Student: How does a nanobody grip a largely helical surface where nonpolar side chains lie beside charged lysines and the end of the chain? The target is a phage tail assembly protein from Megamonas.

Target sequence: MKVILNKGINVNDNIVTEIDLDFDKLTGKDLIAAEKETRHLGDQTPSVLLSMTYQASIVAKIVGVPVDDILALSATDFKKLIAPTASFLLG

Starting nanobody: QVQLVESGGGLVQAGGSLRLSCAASGFTSGLYVFHWYRQAPGKEREWVAAIVWRNGRTHYADSVKGRFTISRDNAKNTVYLQMNSLKPEDTAVYYCNVIIYDDSGDIDNYWGQGTQVTVSS

Tutor: All structures and outcomes here come from computation, not experiment. Numbering is sequential along each chain, with no antibody scheme, and replacements are always in the binder.

Student: The first trial puts serine in place of Asn55, glycine in place of Arg57 and methionine in place of Ile107. What happens?

Tutor: Predicted affinity decreases sharply. In CDR2, Asn55 normally hydrogen-bonds to the backbone of target Leu90 and Gly91, while Arg57 only grazes the surface. In CDR3, Ile107 rests against target Met52, Lys79, Ile82 and Ala83. The variant has no reliable pose, so its contacts are unknown. The start remains our best so far, the incumbent.

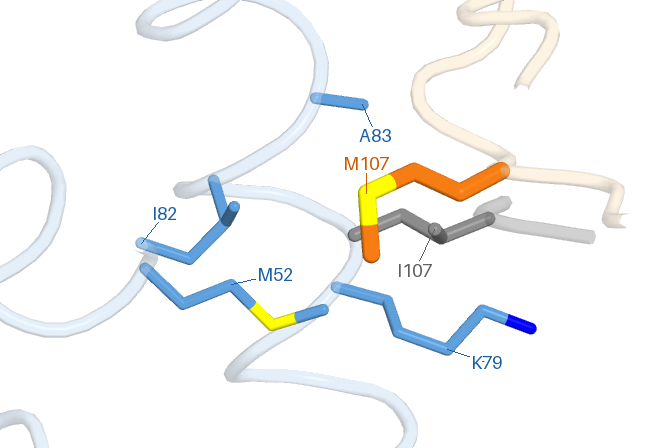
Methionine (orange) in place of Ile107 (gray), with target Met52, Lys79, Ile82 and Ala83 (blue). The close-ups each come from a single predicted structure, whose polar contacts are dashed; a bond that most other predictions lack is treated as absent in the text.

Student: What about tyrosine in place of His59 and leucine in place of Gly105?

Tutor: Predicted affinity increases, and both carry forward. Tyr59 in CDR2 meets target Ser47 and Leu50, as histidine does. In CDR3, Leu105 trades glycine's backbone hydrogen bond to target Lys80 for packing against target Met1, Val3, Lys80 and Pro84. Covering that mostly nonpolar patch may help, though neither replacement is tested alone.

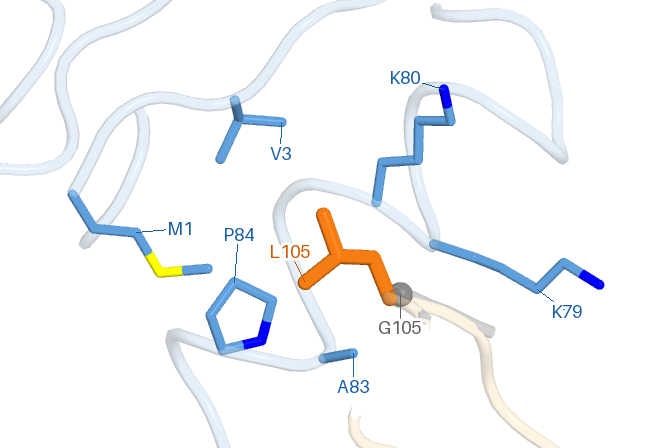
Leucine in place of Gly105, with target Met1, Val3, Lys80 and Pro84.

Student: And serine in place of Asn55 with tryptophan in place of Ile107?

Tutor: By the model, this is far less likely to bind, and no dependable pose emerges. Serine may be too short for asparagine's hydrogen bond, and tryptophan too bulky against the target helix.

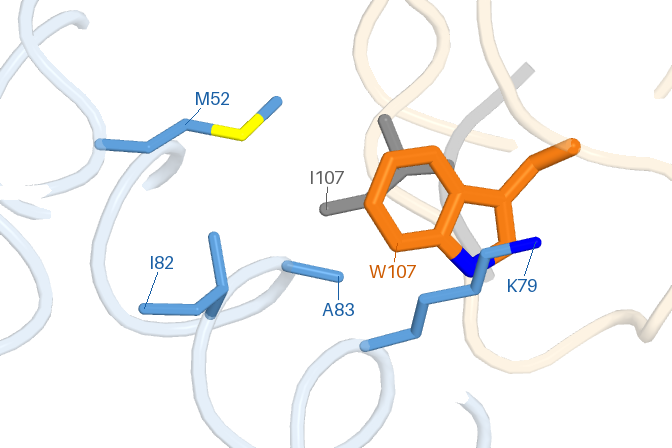
Tryptophan in place of Ile107, with target Met52, Lys79, Ile82 and Ala83.

Student: Tyrosine in place of Leu31 and isoleucine in place of Leu105?

Tutor: Predicted affinity falls steeply, leaving the placement uncertain. Leu31 in CDR1 lies against target Ser87 and Leu90, where a ring may fit poorly. Isoleucine branches nearer the backbone than leucine, which could disturb packing by target Pro84.

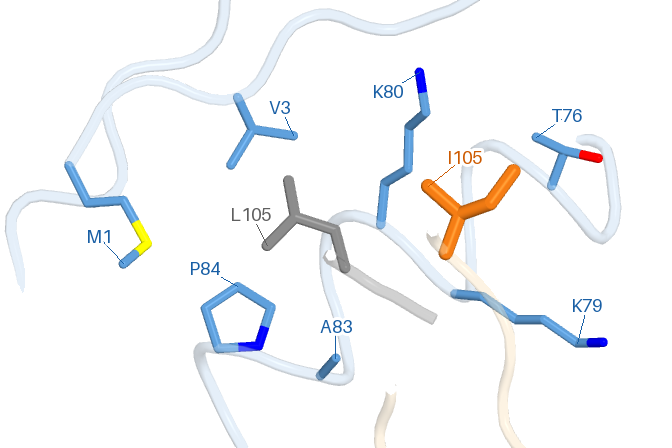
Isoleucine in place of Leu105, with target Met1, Val3, Lys80 and Pro84.

Student: How about lysine in place of Ala50, alanine in place of Val52 and phenylalanine in place of Tyr101?

Tutor: The model finds binding much less likely and offers no trustworthy pose. Lysine may bring charge near target Leu50, and alanine may shrink the contact with target Leu90. Phenylalanine removes the hydroxyl from a CDR3 ring lying on target Ala83 and Ala86.

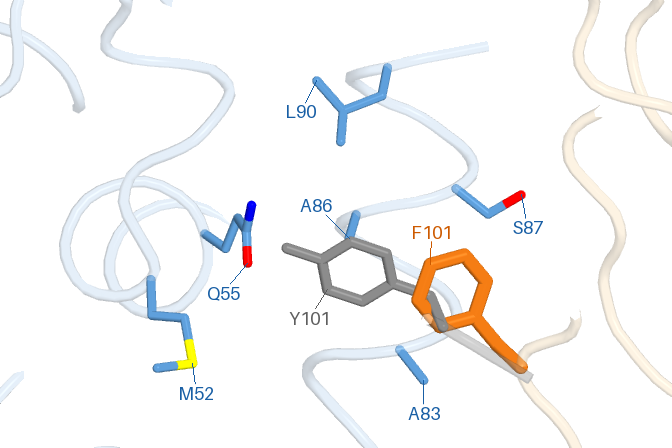
Phenylalanine in place of Tyr101, with target Gln55, Ala83 and Ala86.

Student: Leucine in place of Trp53, lysine in place of Asp102 and valine in place of Ile107?

Tutor: Predicted affinity increases greatly, and all three join the incumbent. Position 53 has no stable target contact before or after, and position 102 still just brushes target Ala83. Val107 keeps target Lys79, Ile82 and Ala83 but loses Met52. Binder Tyr101 gains target Ile82, while binder His35 and Trp47 lose target Leu50. The smaller valine may let the loop settle differently, but these contacts do not explain so large a gain.

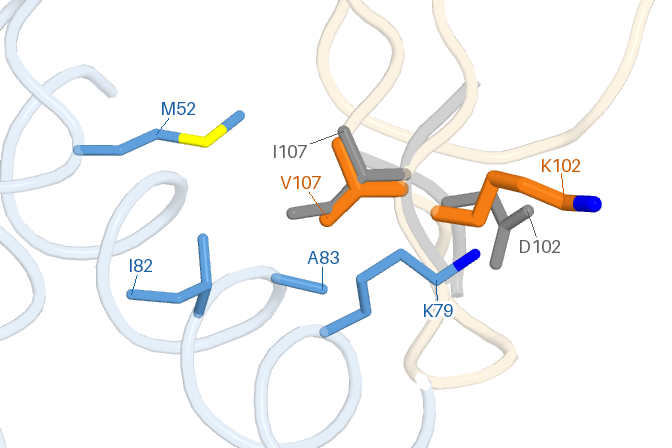
Valine in place of Ile107 and lysine in place of Asp102, with target Met52, Lys79, Ile82 and Ala83.

Student: What follows from methionine in place of Val52, leucine in place of Asn55 and isoleucine in place of Arg57?

Tutor: A large decrease in predicted affinity, without a credible pose. Val52 and Asn55 both hold target Leu90, and leucine's side chain cannot supply asparagine's hydrogen bond. Arg57 only skims target Leu49.

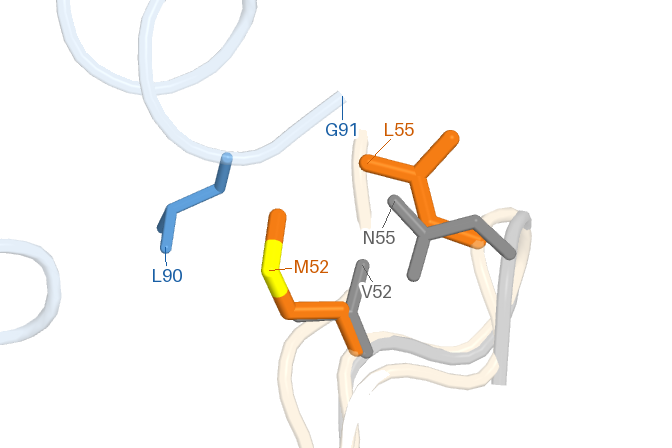
Leucine in place of Asn55 and methionine in place of Val52, overlaid on the incumbent's pose by target Leu90 and Gly91.

Student: Proline in place of Tyr101 and phenylalanine in place of Val107?

Tutor: Binding becomes far less likely in the model, and the pose is unresolved. Both original residues press against target Ile82 and Ala83. Proline may bend the loop, and phenylalanine may crowd it.

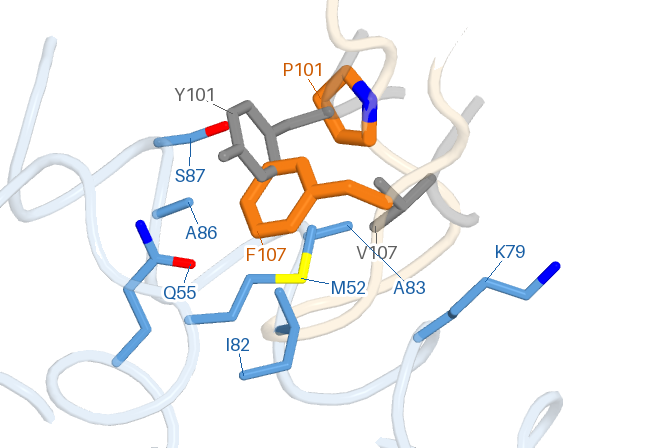
Proline in place of Tyr101 and phenylalanine in place of Val107, overlaid on the incumbent's pose by target Ile82 and Ala83.

Student: Phenylalanine in place of Asp106 and isoleucine in place of Val107?

Tutor: Predicted affinity drops heavily, with no firm placement. Phenylalanine cannot keep Asp106's salt bridge to target Lys79. That is the likelier cause, since earlier designs dock with Ile107.

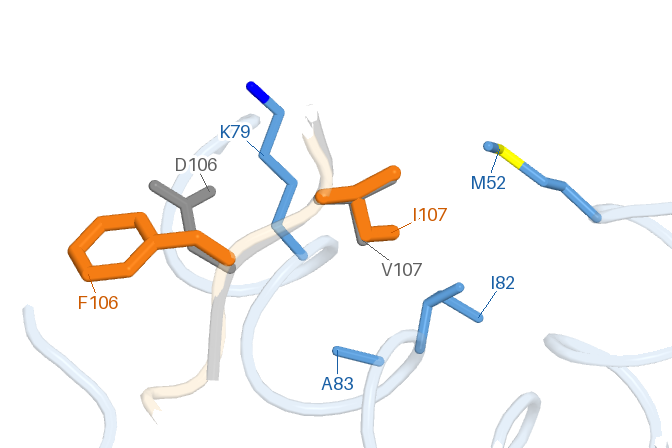
Isoleucine in place of Val107 and phenylalanine in place of Asp106, with target Lys79 and Ile82.

Student: Serine in place of Tyr59 and valine in place of Leu105?

Tutor: This variant is much less likely to bind, by the model, and has no clear pose. Both side chains shrink, plausibly uncovering target Ser47 and Leu50 in one patch and target Val3 and Pro84 in another.

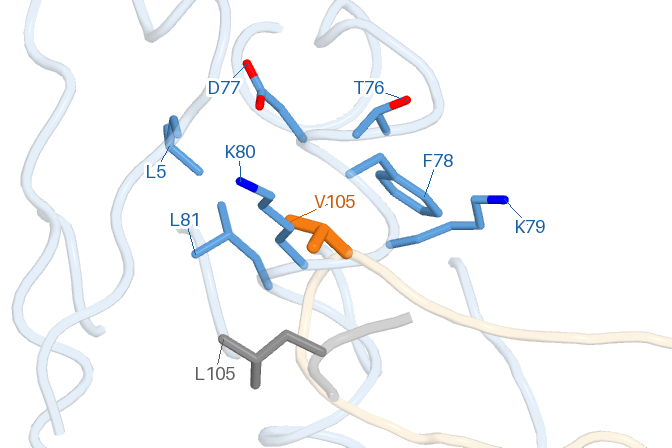
Valine in place of Leu105, overlaid on the incumbent's pose by target Lys79 and Lys80.

Student: What of methionine in place of Tyr101, tryptophan in place of Asp106 and tyrosine in place of Val107?

Tutor: Predicted affinity decreases greatly, and the new contacts cannot be read. The salt bridge to target Lys79 becomes impossible, and packing around target Ile82 probably suffers too.

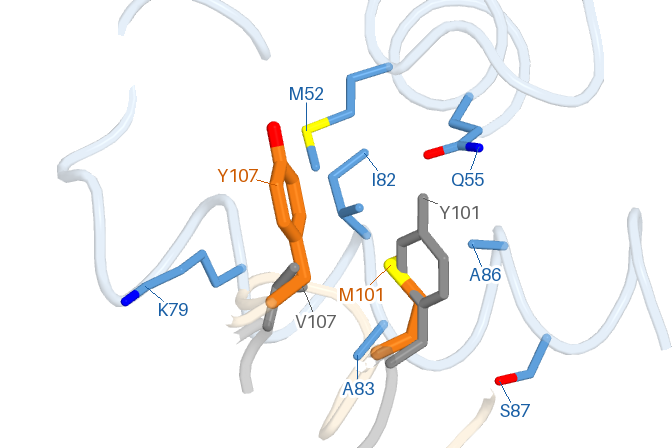
Methionine in place of Tyr101 and tyrosine in place of Val107, overlaid on the incumbent's pose by target Ile82 and Ala83.

Student: Glutamate in place of Ala50 and tyrosine in place of Asn55?

Tutor: Modelled affinity falls far below the incumbent's, with no settled pose. Ala50 lightly touches target Leu50, an unpromising neighbor for a charge, and tyrosine is probably too long to reproduce the hydrogen bond to target Leu90.

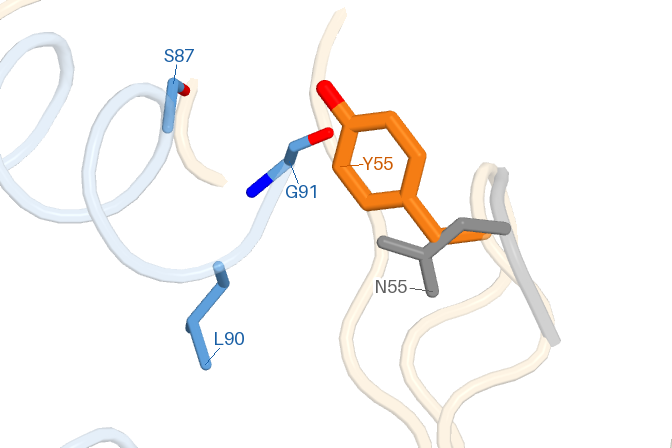
Tyrosine in place of Asn55, overlaid on the incumbent's pose by target Ser87, Leu90 and Gly91.

Student: Aspartate in place of Leu105 and isoleucine in place of Val107?

Tutor: Predicted affinity decreases. Asp105 keeps target Pro84 but loses Val3 and Lys80, suggesting that an acid is no substitute for packing, even near lysine. Ile107 regains target Met52, while binder Tyr101 loses target Ile82.

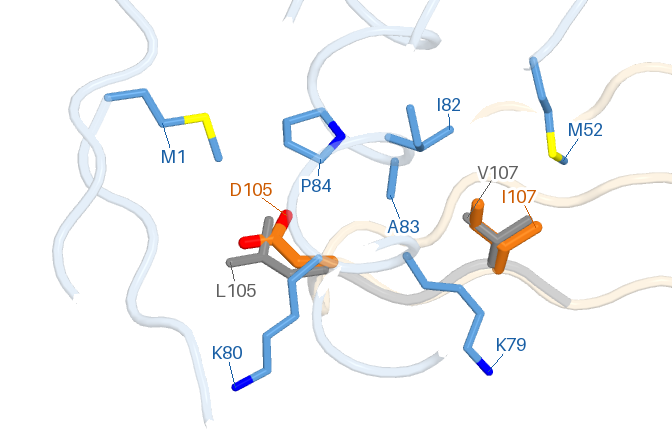
Aspartate in place of Leu105 and isoleucine in place of Val107, with target Met52, Lys80, Ile82 and Pro84.

Student: Methionine in place of Leu31 and tyrosine in place of Asp106?

Tutor: The model makes binding far less likely and cannot place the variant securely. Tyrosine lacks the charge to pair with target Lys79, and flexible methionine may loosen the incumbent's contact with target Leu90 and Gly91.

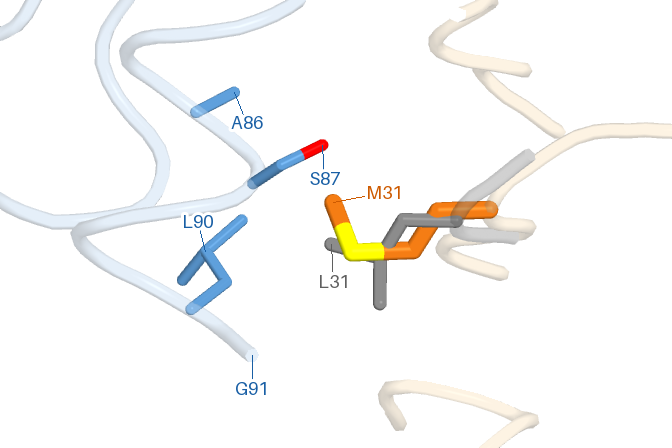
Methionine in place of Leu31, with target Ser87, Leu90 and Gly91.

Student: Serine in place of Asn55 and glycine in place of Leu105?

Tutor: There is a large decrease in predicted affinity. Ser55 loses the hydrogen bond and merely grazes target Leu90 and Gly91. Gly105 recovers its backbone bond to target Lys80 but gives up leucine's packing. Both losses may contribute.

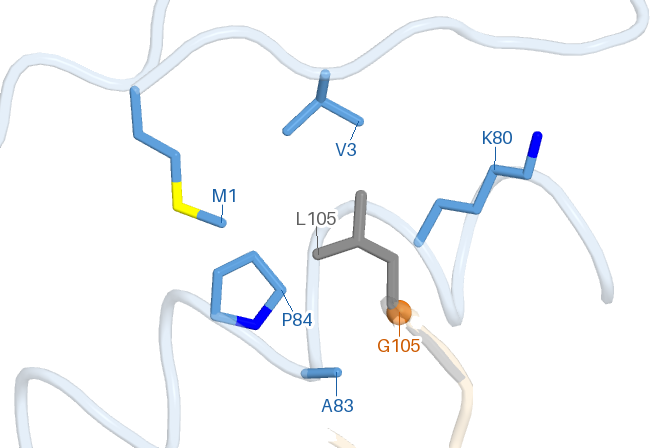
Glycine in place of Leu105, with target Val3, Lys80 and Pro84.

Student: Leucine in place of both Val52 and Lys102, with tryptophan in place of Leu105?

Tutor: Predicted affinity decreases sharply. Leu52 still meets target Leu90, and Leu102 hardly reaches target Ala83. Trp105 spreads over target Met1, Lys2, Val3 and Pro84 but leaves Lys80. Binder Ile99 gains target Met52, and binder Tyr101 hydrogen-bonds to target Gln55, yet Asn55 loses its bond to target Leu90. The added contacts apparently do not repay the losses.

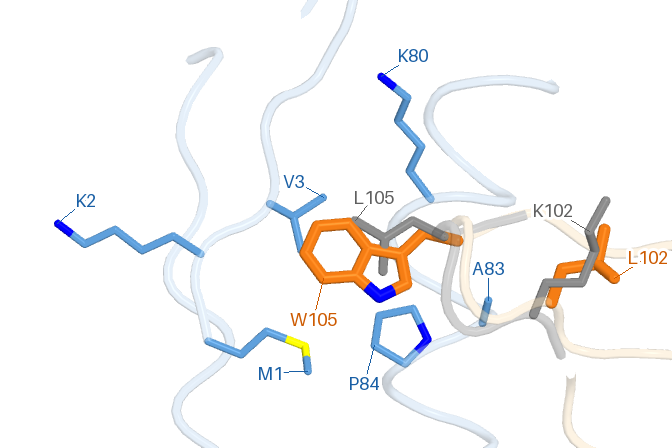
Tryptophan in place of Leu105 and leucine in place of Lys102, with target Met1, Lys2, Val3, Ala83 and Pro84.

Student: Methionine in place of Val52, glutamate in place of Asp106 and tryptophan in place of Val107?

Tutor: Computed affinity drops steeply, with no convincing pose. Glutamate keeps the charge that pairs with target Lys79, but all three side chains grow, so crowding is plausible.

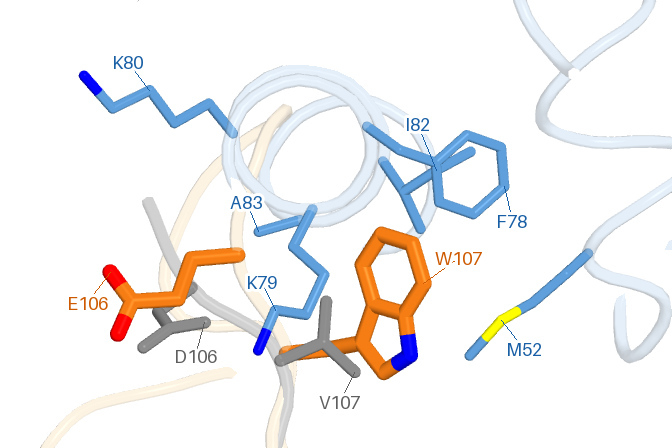
Tryptophan in place of Val107 and glutamate in place of Asp106, overlaid on the incumbent's pose by target Lys79 and Ile82.

Student: Aspartate in place of Leu31 and arginine in place of Tyr101?

Tutor: Binding is predicted to be much less likely, and the pose is uncertain. Both replacements bring charge to nonpolar contacts, at target Leu90 and at target Ile82, Ala83 and Ala86, where burying it is probably costly.

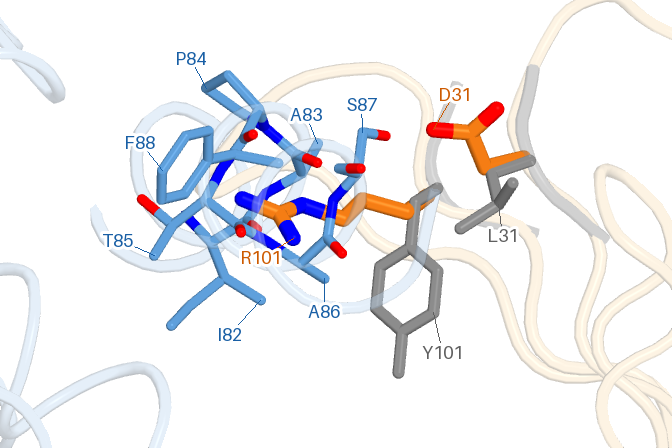
Arginine in place of Tyr101 and aspartate in place of Leu31, overlaid on the incumbent's pose by target Ile82, Ala83 and Ala86.

Student: Which design comes out best?

Tutor: The incumbent from the sixth trial, with far higher predicted affinity than the start and a confidently modelled interface. It carries Leu53, Tyr59, Lys102, Leu105 and Val107.

Final sequence: QVQLVESGGGLVQAGGSLRLSCAASGFTSGLYVFHWYRQAPGKEREWVAAIVLRNGRTYYADSVKGRFTISRDNAKNTVYLQMNSLKPEDTAVYYCNVIIYKDSLDVDNYWGQGTQVTVSS

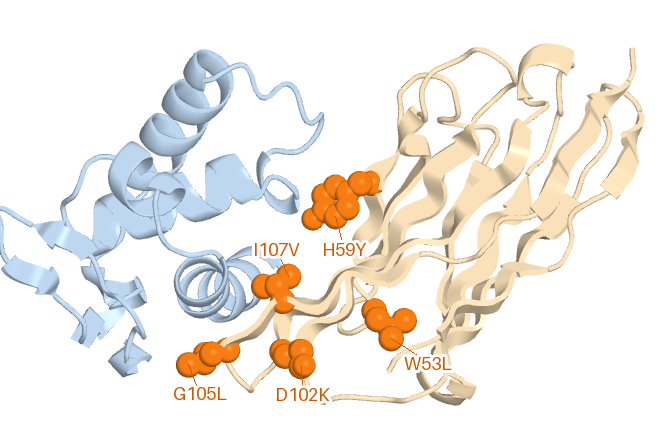
The final complex, with the target pale blue, the binder pale orange and side chains that differ from the start as orange spheres.

Student: So what does this target want from a binder?

Tutor: Replacements always come in groups here, so individual preferences are inferences. In CDR3, the predictions favor an aromatic Tyr101 and a compact Val107 against target Ile82 and Ala83, an acidic Asp106 paired with target Lys79, and a nonpolar Leu105 across target Val3, Lys80 and Pro84. Around target Leu90, they favor aliphatic Leu31 and Val52, with the amide of Asn55 bonding to its backbone. The rings of binder Trp47 and Tyr59 cover target Pro46, Ser47 and Leu50. The predictions disfavor designs that lose either polar anchor, put large rings at 107, shrink Leu105 or bring charge into the nonpolar contacts.